# Substitutions in a nanobody against Mini-ribonuclease 3

The target was bacterial Mini-ribonuclease 3, and the binder was a nanobody (VHH) of 119 residues. Every structure here was predicted, and every binding outcome was computed from those models rather than measured.

Target sequence: MRETGHSSADPRLLSPLTLAFLGDAVYELCARQRIVDEGNRPVNEMHRRTVSLVNAGAQSGAFERISELLTDEELAVYKRGRNANASSVPKHADIADYRRATGVEALFGYLYIKGEIDRINQLFELANCAGEG

Starting design: QLQLVESGGGLVQPGGSLRLSCEASGFTVSDAYNGWYRQAPGKQRELVAFIKRSGKTNYADSVKGRFTISRDNAKNTVYLQMNSLRPEDTAIYYCAAWEKGRTTAETYWGKGTPVTVSS

Here is the predicted structure of the unmutated complex.
């Protein structure tokens, strides 16, 4: 995880889809760091494990593990992302999972811009207790 | 003041069982998430298991099927039943709690109880 969430933008003024754009990368970085922390593996296996953690269904399930721990502000950001009116949904994704995943990514993007790196790590750890499995 | 006190650690042979207890004071365990972390020498702390306010449980893959987290609301205590113990389960085990509804999220830690699995 980056040591700083430096940004010139007020995250409360950013659209939820803009937050999710950033949060997609933030969440994937968390997933990749976890996989690297488990030790060396063939690169193709590391990619496969990353996908198992960051796909929409996995992110949707991960949210259920942490939803009750979100502050009012965090939950509001998640809901803005979940409720955002996206122009396209991947053909093979469950729509509810896709929308929830967008909410998760918006939350992580928001926290990153706020510089809340410890909070990001805590939420990711609880959300993915079961691992990539 | 919120406190978490672990007990039940010790030395056990491979294949054995231990039950860790975490007695909470300053909050009601059913109103929070409660969980267990462990840290082996020279390794990073890892989340082992947690129980949500609803009572639903989550486990790390390395312990799934062998460990069971539970709580006893009358005793305000959270348990970790550890069966089929292996040498790689050797670690200091820490109780943790996470509170909902606060302006900032906080994690509270116990002081740890050591578990050694060896012949």
């Amino acid at each position: 995880m980056r040591e700083t969430g430096h940004s010139s933008a007020d995250p409360r003024l950013l659209s939820p889809l803009t937050l999710a754009f950033l949060g997609d990368a933030v969440y994937e970085l968390c997933a990749r760091q976890r996989i690297v922390d488990e030790g060396n593996r063939p690169v193709n296996e590391m990619h496969r494990r990353t996908v198992s953690l960051v796909n929409a269904g996995a992110q949707s399930g991960a949210f259920e593990r942490i939803s009750e721990l979100l502050t009012d502000e965090e939950l509001a950001v998640y809901k803005r992302g979940r409720n955002a009116n996206a122009s396209s949904v991947p053909k093979h994704a469950d729509i509810a999972d896709y929308r929830r995943a967008t909410g998760v990514e918006a939350l992580f993007g928001y926290l990153y811009i706020k510089g809340e790196i410890d909070r990001i790590n805590q939420l990711f750890e609880l959300a993915n207790c079961a691992g990539e499995g | 003041q919120l406190q978490l006190v672990e007990s039940g650690g010790g030395l056990v042979q491979p294949g054995g069982s231990l039950r860790l207890s975490c007695e909470a004071s300053g909050f009601t365990v059913s109103d929070a998430y409660n969980g267990w972390y462990r840290q082996a020498p020279g390794k990073q702390r890892e989340l082992v298991a947690f129980i949500k306010r609803s009572g639903k449980t989550n486990y790390a893959d390395s312990v799934k099927g062998r460990f069971t987290i539970s709580r006893d609301n009358a005793k305000n205590t959270v348990y970790l039943q550890m069966n089929s113990l292996r040498p790689e389960d050797t670690a200091i085990y820490y109780c943790a709690a996470w509170e909902k509804g606060r302006t900032t999220a906080e994690t509270y830690w116990g002081k740890g109880t050591p578990v050694t699995v060896s012949s």

Residues are numbered sequentially along each chain, not by an antibody scheme.

The starting design lay across two helical stretches of the target, around Glu64 to Leu69 and Gln122 to Leu126. Binder Trp98 in CDR3 bridged them, resting against target Leu69, Gln122 and Leu126. Binder Phe50 in CDR2 and framework Leu47 covered target Leu126 and Cys129. In CDR1, Tyr33 leaned on target Glu68 and Leu69 and hydrogen-bonded to the backbone of target Arg65.

Polar contacts surrounded this hydrophobic centre. Target Glu125 formed a salt bridge with binder Arg45 and a hydrogen bond with binder Tyr37. Further hydrogen bonds joined binder Lys52 to the backbone of target Glu64, binder Asn58 to target Arg65, and binder Thr107 to target Gln122.

## 1. Arg53Lys + Trp98Tyr

The Arg53Lys + Trp98Tyr mutant was predicted to bind better than the starting design. In CDR2, Lys53 only grazed target Glu68, as the arginine had. In CDR3, Tyr98 met the same target residues as tryptophan (Leu69, Gln122 and Leu126), so a smaller aromatic ring appeared sufficient.

Elsewhere, new backbone hydrogen bonds linked binder Tyr59 to target Ala130 and binder Gly101 to target Asp72, while binder Tyr37 lost its hold on target Glu125. The nanobody may have settled differently, though neither substitution could be credited alone. Both were carried forward.

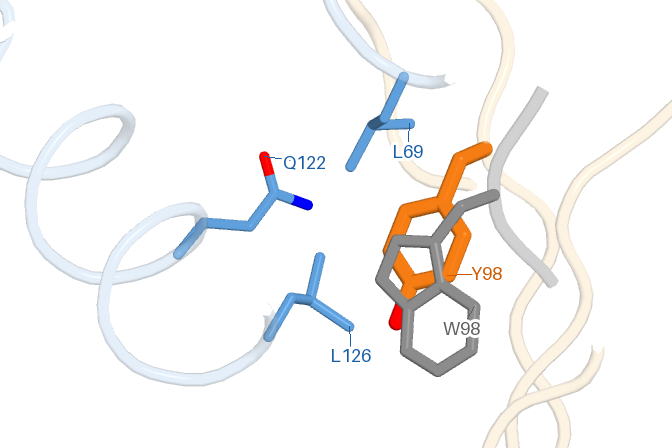
Trp98Tyr is shown with the old side chain in gray, the new one in orange, and target Leu69, Gln122 and Leu126 in blue. The close-ups each come from a single predicted structure, whose polar contacts are dashed; some don't hold up in repeat predictions, and the text doesn't count them.

## 2. Lys53Leu

Lys53Leu ranked far lower than the best design so far and was dropped. The CDR2 lysine had made only light contact with target Glu68, yet with leucine the nanobody could not be placed reliably. So slight a contact did not explain so large a loss. One possibility was that a positive residue, whether lysine or arginine, suited the acidic surface around target Glu68 better than a hydrophobic one.

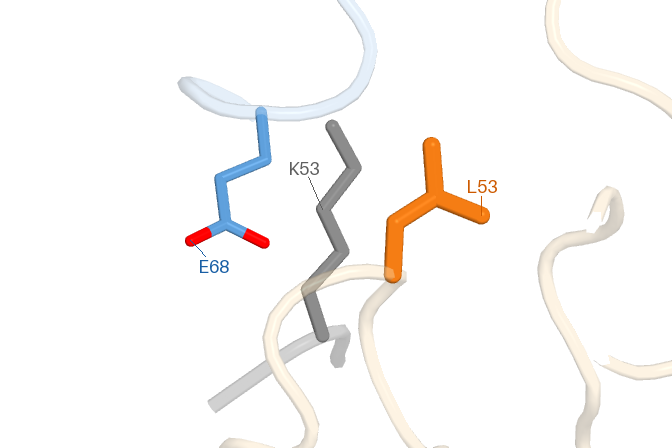
Lys53Leu is shown beside target Glu68.

## 3. Asn58Tyr + Gly101Ser

Together, Asn58Tyr + Gly101Ser were predicted to diminish binding. In the best design so far, CDR2 Asn58 only brushed target Arg65 and the loop from Cys129 to Glu132. Tyrosine sat more firmly against target Arg65, Ala130 and Gly131. In CDR3, however, Ser101 lost the backbone hydrogen bond that glycine had made with target Asp72, keeping just a faint touch on that residue and Thr71.

Glycine allows backbone shapes that other residues resist, so serine may have distorted the loop, although the pairing left the cause open. Neither substitution was kept.

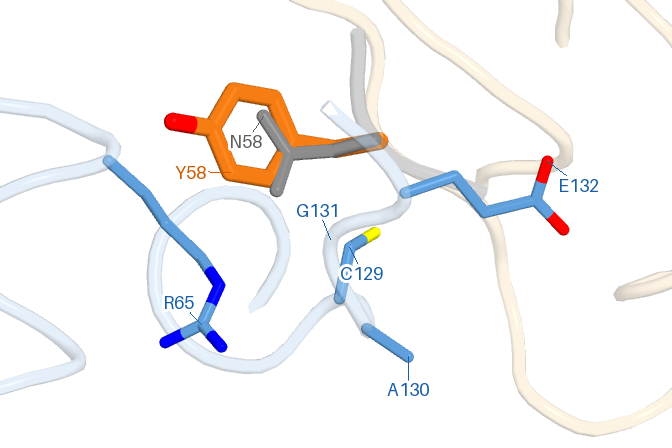
Asn58Tyr is shown with target Arg65 and Cys129 through Glu132.

## 4. Asn58Glu

Asn58Glu underperformed the best design so far by a wide margin in silico. The light contacts of asparagine with target Arg65 and the Cys129 to Glu132 loop gave way to a complex too uncertain to interpret. Glutamate could in principle pair with the arginine, but it also brought negative charge toward target Glu64 and Glu132. Repulsion or the extra length may have been responsible, and Asn58 stayed.

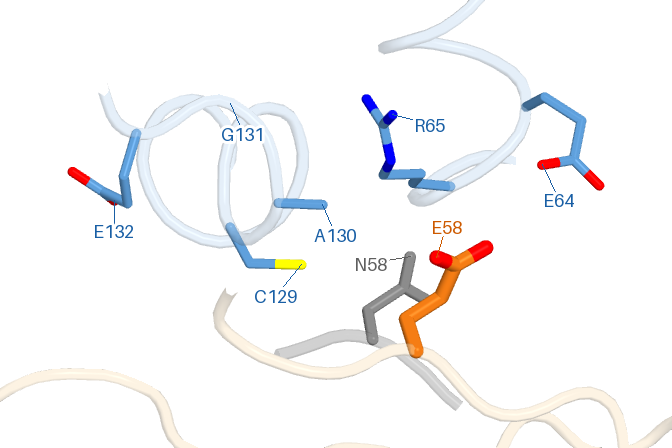
Asn58Glu appears among target Glu64, Arg65 and Cys129 through Glu132.

## 5. Tyr98Ala

With Tyr98Ala, the nanobody was predicted to bind far worse. The CDR3 tyrosine had spanned target Leu69, Gln122 and Leu126, and the alanine mutant had no dependable binding arrangement. Both tryptophan and tyrosine had covered this patch, which suggested that a methyl group was too small to reach across the leucines. Tyr98 was retained.

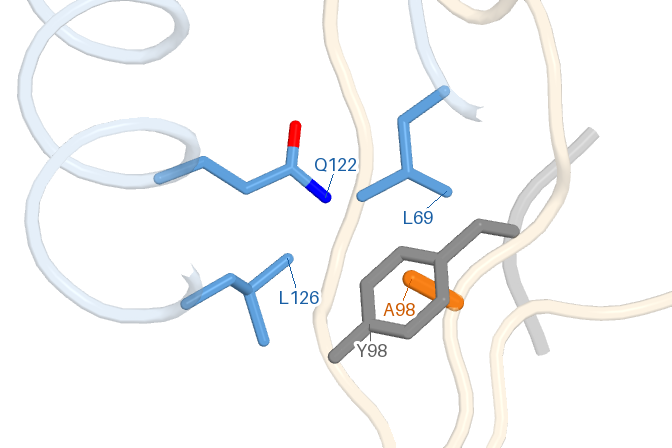
Tyr98Ala is drawn against target Leu69, Gln122 and Leu126.

## 6. Thr104Tyr

Thr104Tyr ranked lower than the best design so far. Threonine and tyrosine alike only skimmed target Thr71, so the larger ring gained nothing evident. Elsewhere in CDR3, Tyr98 lost contact with target Gln122, and Gly101 lost its backbone hydrogen bond to target Asp72. The added bulk may have shifted the loop, and the substitution was set aside.

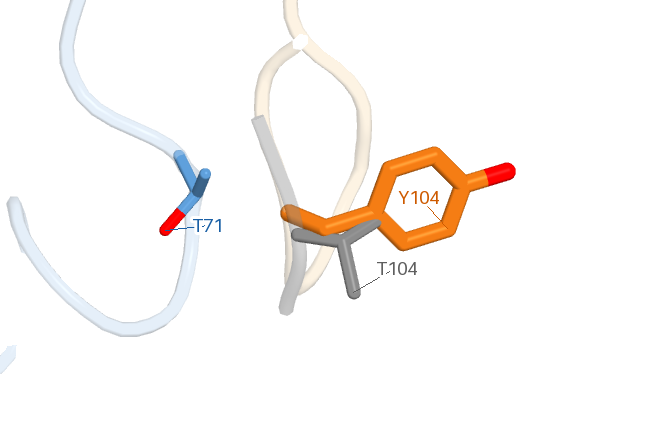
Thr104Tyr is shown next to target Thr71.

## 7. Asn58Thr + Ala105Gln

The pair Asn58Thr + Ala105Gln was predicted to diminish binding sharply and was not kept. Binder Asn58 had lain loosely against target Arg65 and the Cys129 to Glu132 loop, and CDR3 Ala105 had just reached target Thr71 and Arg119. The mutant gave no trustworthy model of the complex. A branched residue at 58 or a longer one at 105 might have fitted poorly, but these faint contacts did not settle the matter.

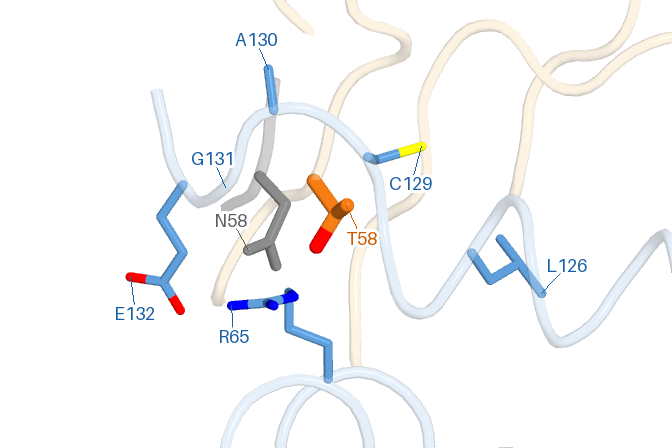
Asn58Thr is shown with target Arg65, Leu126 and Cys129 through Glu132.

## 8. Asn58Met + Lys100His

Asn58Met + Lys100His greatly underperformed in silico, leaving the best design so far unchanged. CDR3 Lys100 had rested along target Leu70 and Thr71, hydrogen-bonded to the Leu70 backbone and formed a salt bridge with target Asp72. Histidine is shorter and mostly neutral, so it was unlikely to do the same work. The mutant's placement was too uncertain to confirm this, and replacing the small, polar Asn58 with methionine could also have contributed.

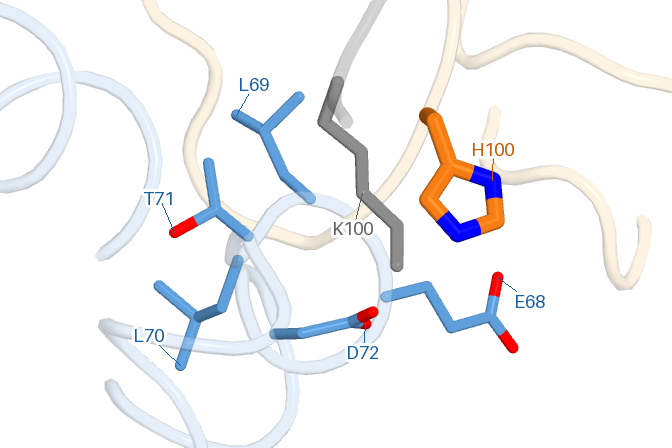
Lys100His, laid onto the earlier design's pose, is shown with target Glu68 through Asp72.

## 9. Phe50Ile + Thr103Tyr

The Phe50Ile + Thr103Tyr mutant ranked far lower and was discarded. CDR2 Phe50 had covered target Leu126 and Cys129, while CDR3 Thr103 had sat against target Glu73. No convincing complex emerged after the change. Isoleucine is hydrophobic but lacks the broad, flat face of phenylalanine, and tyrosine at 103 may have crowded the loop. Either could have accounted for the result.

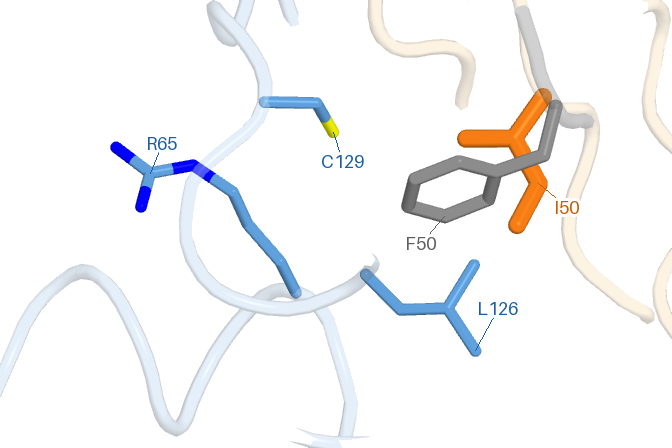
Phe50Ile is drawn with target Arg65, Leu126 and Cys129.

## 10. Phe50Ile + Lys100Trp

Predicted binding was far worse for Phe50Ile + Lys100Trp than for the best design so far. The mutant, which could not be positioned with confidence, gave up both the ring over target Leu126 and Cys129 and the charge paired with target Asp72. Phe50Ile had now appeared in two poor mutants, but never alone, and a bulky, neutral tryptophan at 100 was an equally plausible cause. Neither was carried forward.

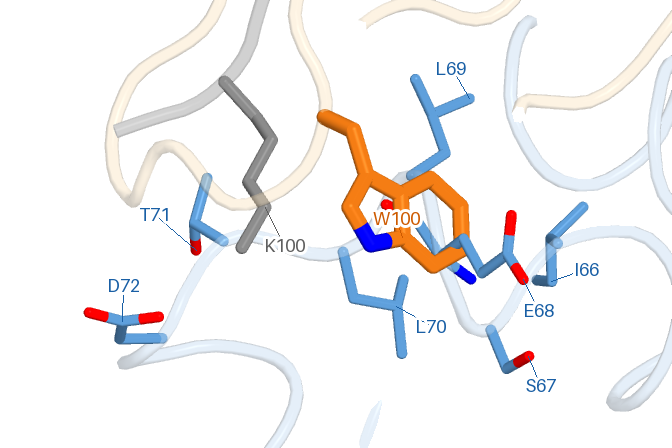
Lys100Trp, superimposed on the earlier design's pose, is shown with target Ile66 through Asp72.

## 11. Ala32Asn + Asn34Met

Ala32Asn + Asn34Met was predicted to boost binding, and this mutant became the best design so far. Neither CDR1 position made consistent contact with the target before or after. Binder Tyr98 even lost its contact with target Gln122, so the contacts did not explain the gain. The substitutions flanked binder Tyr33 and may have altered the shape or internal packing of CDR1.

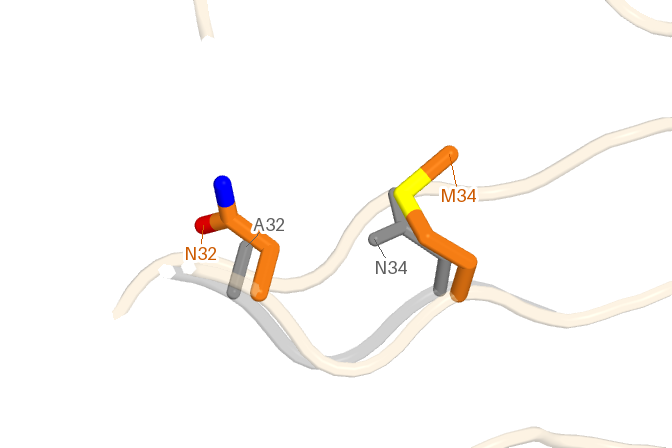
Ala32Asn + Asn34Met is shown with no target residue near enough to be drawn.

## 12. Tyr33Ile

Tyr33Ile ranked about level with the best design so far and was not adopted. In CDR1, isoleucine kept the contacts with target Glu68 and Leu69 but lost the tyrosine's hydrogen bond to the backbone of target Arg65. Binder Lys52 came against target Glu68, binder Lys53 gained a backbone hydrogen bond to that same residue, and binder Thr103 settled against target Glu73. Binder Asn58 lost contact with target Ala130. The gains and losses appeared to cancel.

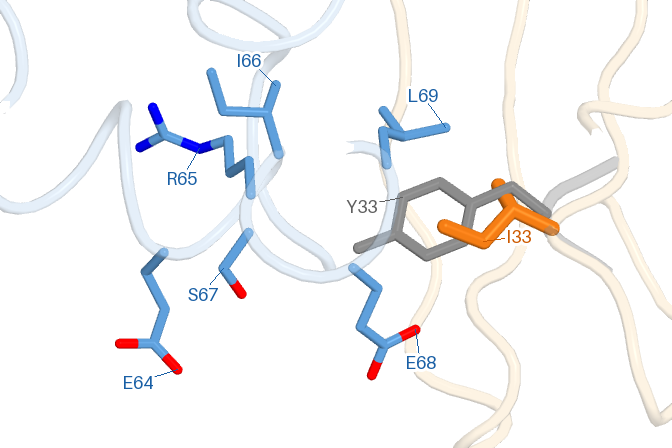
Tyr33Ile is shown alongside target Glu64 through Leu69.

## 13. Thr103Ser + Thr107Ser

In silico, Thr103Ser + Thr107Ser underperformed heavily. In CDR3, Thr103 had lightly touched target Thr71 and Glu73, and Thr107 had hydrogen-bonded to target Gln122. The mutant's contacts could not be read reliably. Serine retains the hydroxyl group, so hydrogen-bonding ability alone did not explain the drop. The branching of threonine may have helped to hold the loop's shape at one or both sites, and both threonines stayed.

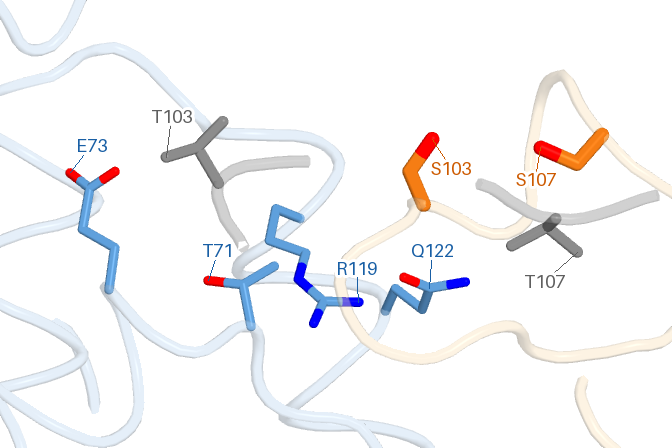
Thr103Ser + Thr107Ser, overlaid on the earlier design's pose, is shown with target Thr71, Glu73, Arg119 and Gln122.

## 14. Tyr33Val

Tyr33Val outperformed the best design so far in silico and took its place. Valine kept the contact with target Leu69, giving up the one with Glu68 and the hydrogen bond to the Arg65 backbone. As with isoleucine, binder Lys52 and Lys53 engaged target Glu68, binder Thr103 met target Glu73, and binder Asn58 left target Ala130.

Those shared changes could not explain why only valine ranked higher. Unlike isoleucine, it stayed clear of target Glu68, perhaps leaving that acidic residue better placed for the CDR2 lysines.

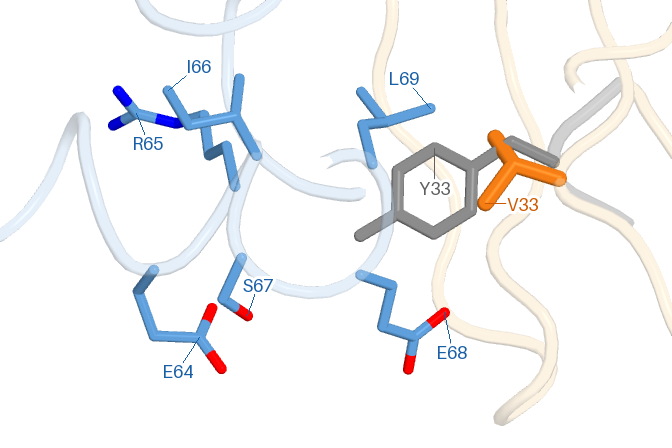
Tyr33Val is shown alongside target Glu64 through Leu69.

## 15. Phe50Tyr + Thr57Ser

Phe50Tyr + Thr57Ser left predicted binding essentially unchanged. In CDR2, Tyr50 still covered target Leu126 and Cys129 and added hydrogen bonds to the backbones of target Arg65 and Leu126. Ser57 preserved the threonine's backbone hydrogen bond with target Glu132. The cost of removing the tyrosine hydroxyl from water may have offset its new bonds, or the substitutions may have offset each other. Neither was kept.

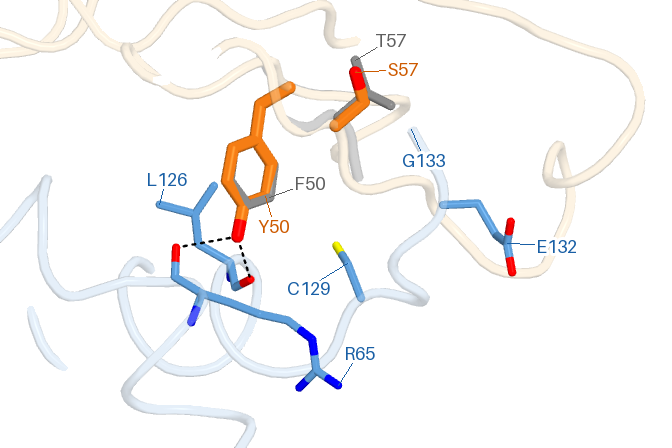
Phe50Tyr + Thr57Ser is shown with target Arg65, Leu126, Cys129, Glu132 and Gly133.

## The best design overall

Mutant 14 was the best design overall and ranked far higher than the start, with a confidently predicted interface. It carried Ala32Asn + Tyr33Val + Asn34Met + Arg53Lys + Trp98Tyr.

Final design: QLQLVESGGGLVQPGGSLRLSCEASGFTVSDNVMGWYRQAPGKQRELVAFIKKSGKTNYADSVKGRFTISRDNAKNTVYLQMNSLRPEDTAIYYCAAYEKGRTTAETYWGKGTPVTVSS

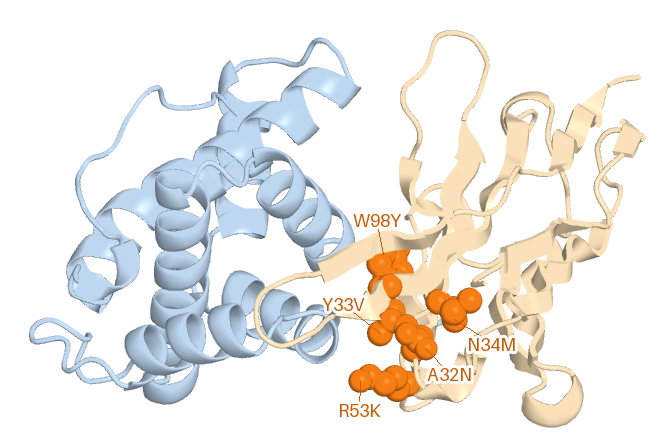
The whole final complex is shown with the target in pale blue, the binder in pale orange, and the side chains that differ from the start as orange spheres.

## What this target wants from a binder

The predictions favored hydrophobic cover over target Leu69, Leu126 and Cys129. On the binder, this came from an aromatic residue at 98, phenylalanine or tyrosine at 50, framework Leu47 and a compact valine at 33. Asn32 and Met34 were favored as a pair, despite making no steady contact.

Around that centre, the predictions favored positive side chains facing the target's acidic residues: binder Lys52 at target Glu64, binder Lys53 beside target Glu68, and binder Lys100 at target Asp72. Backbone hydrogen bonds secured the edges, joining binder Thr57 and Tyr59 to target Glu132 and Ala130, and binder Gly101 and Arg102 to the target's Asp72 and Glu73 segment. Binder Thr107 supplied a hydrogen bond to target Gln122.

The clearest things to avoid, each tested alone, were leucine at binder position 53, glutamate at 58, alanine at 98 and, less severely, tyrosine at 104. Paired substitutions gave less certain support for keeping Lys100, Gly101, Thr103, Ala105 and Thr107. Light contact did not mean that a position was free to change, since every mutant that replaced binder Asn58 was predicted to bind worse.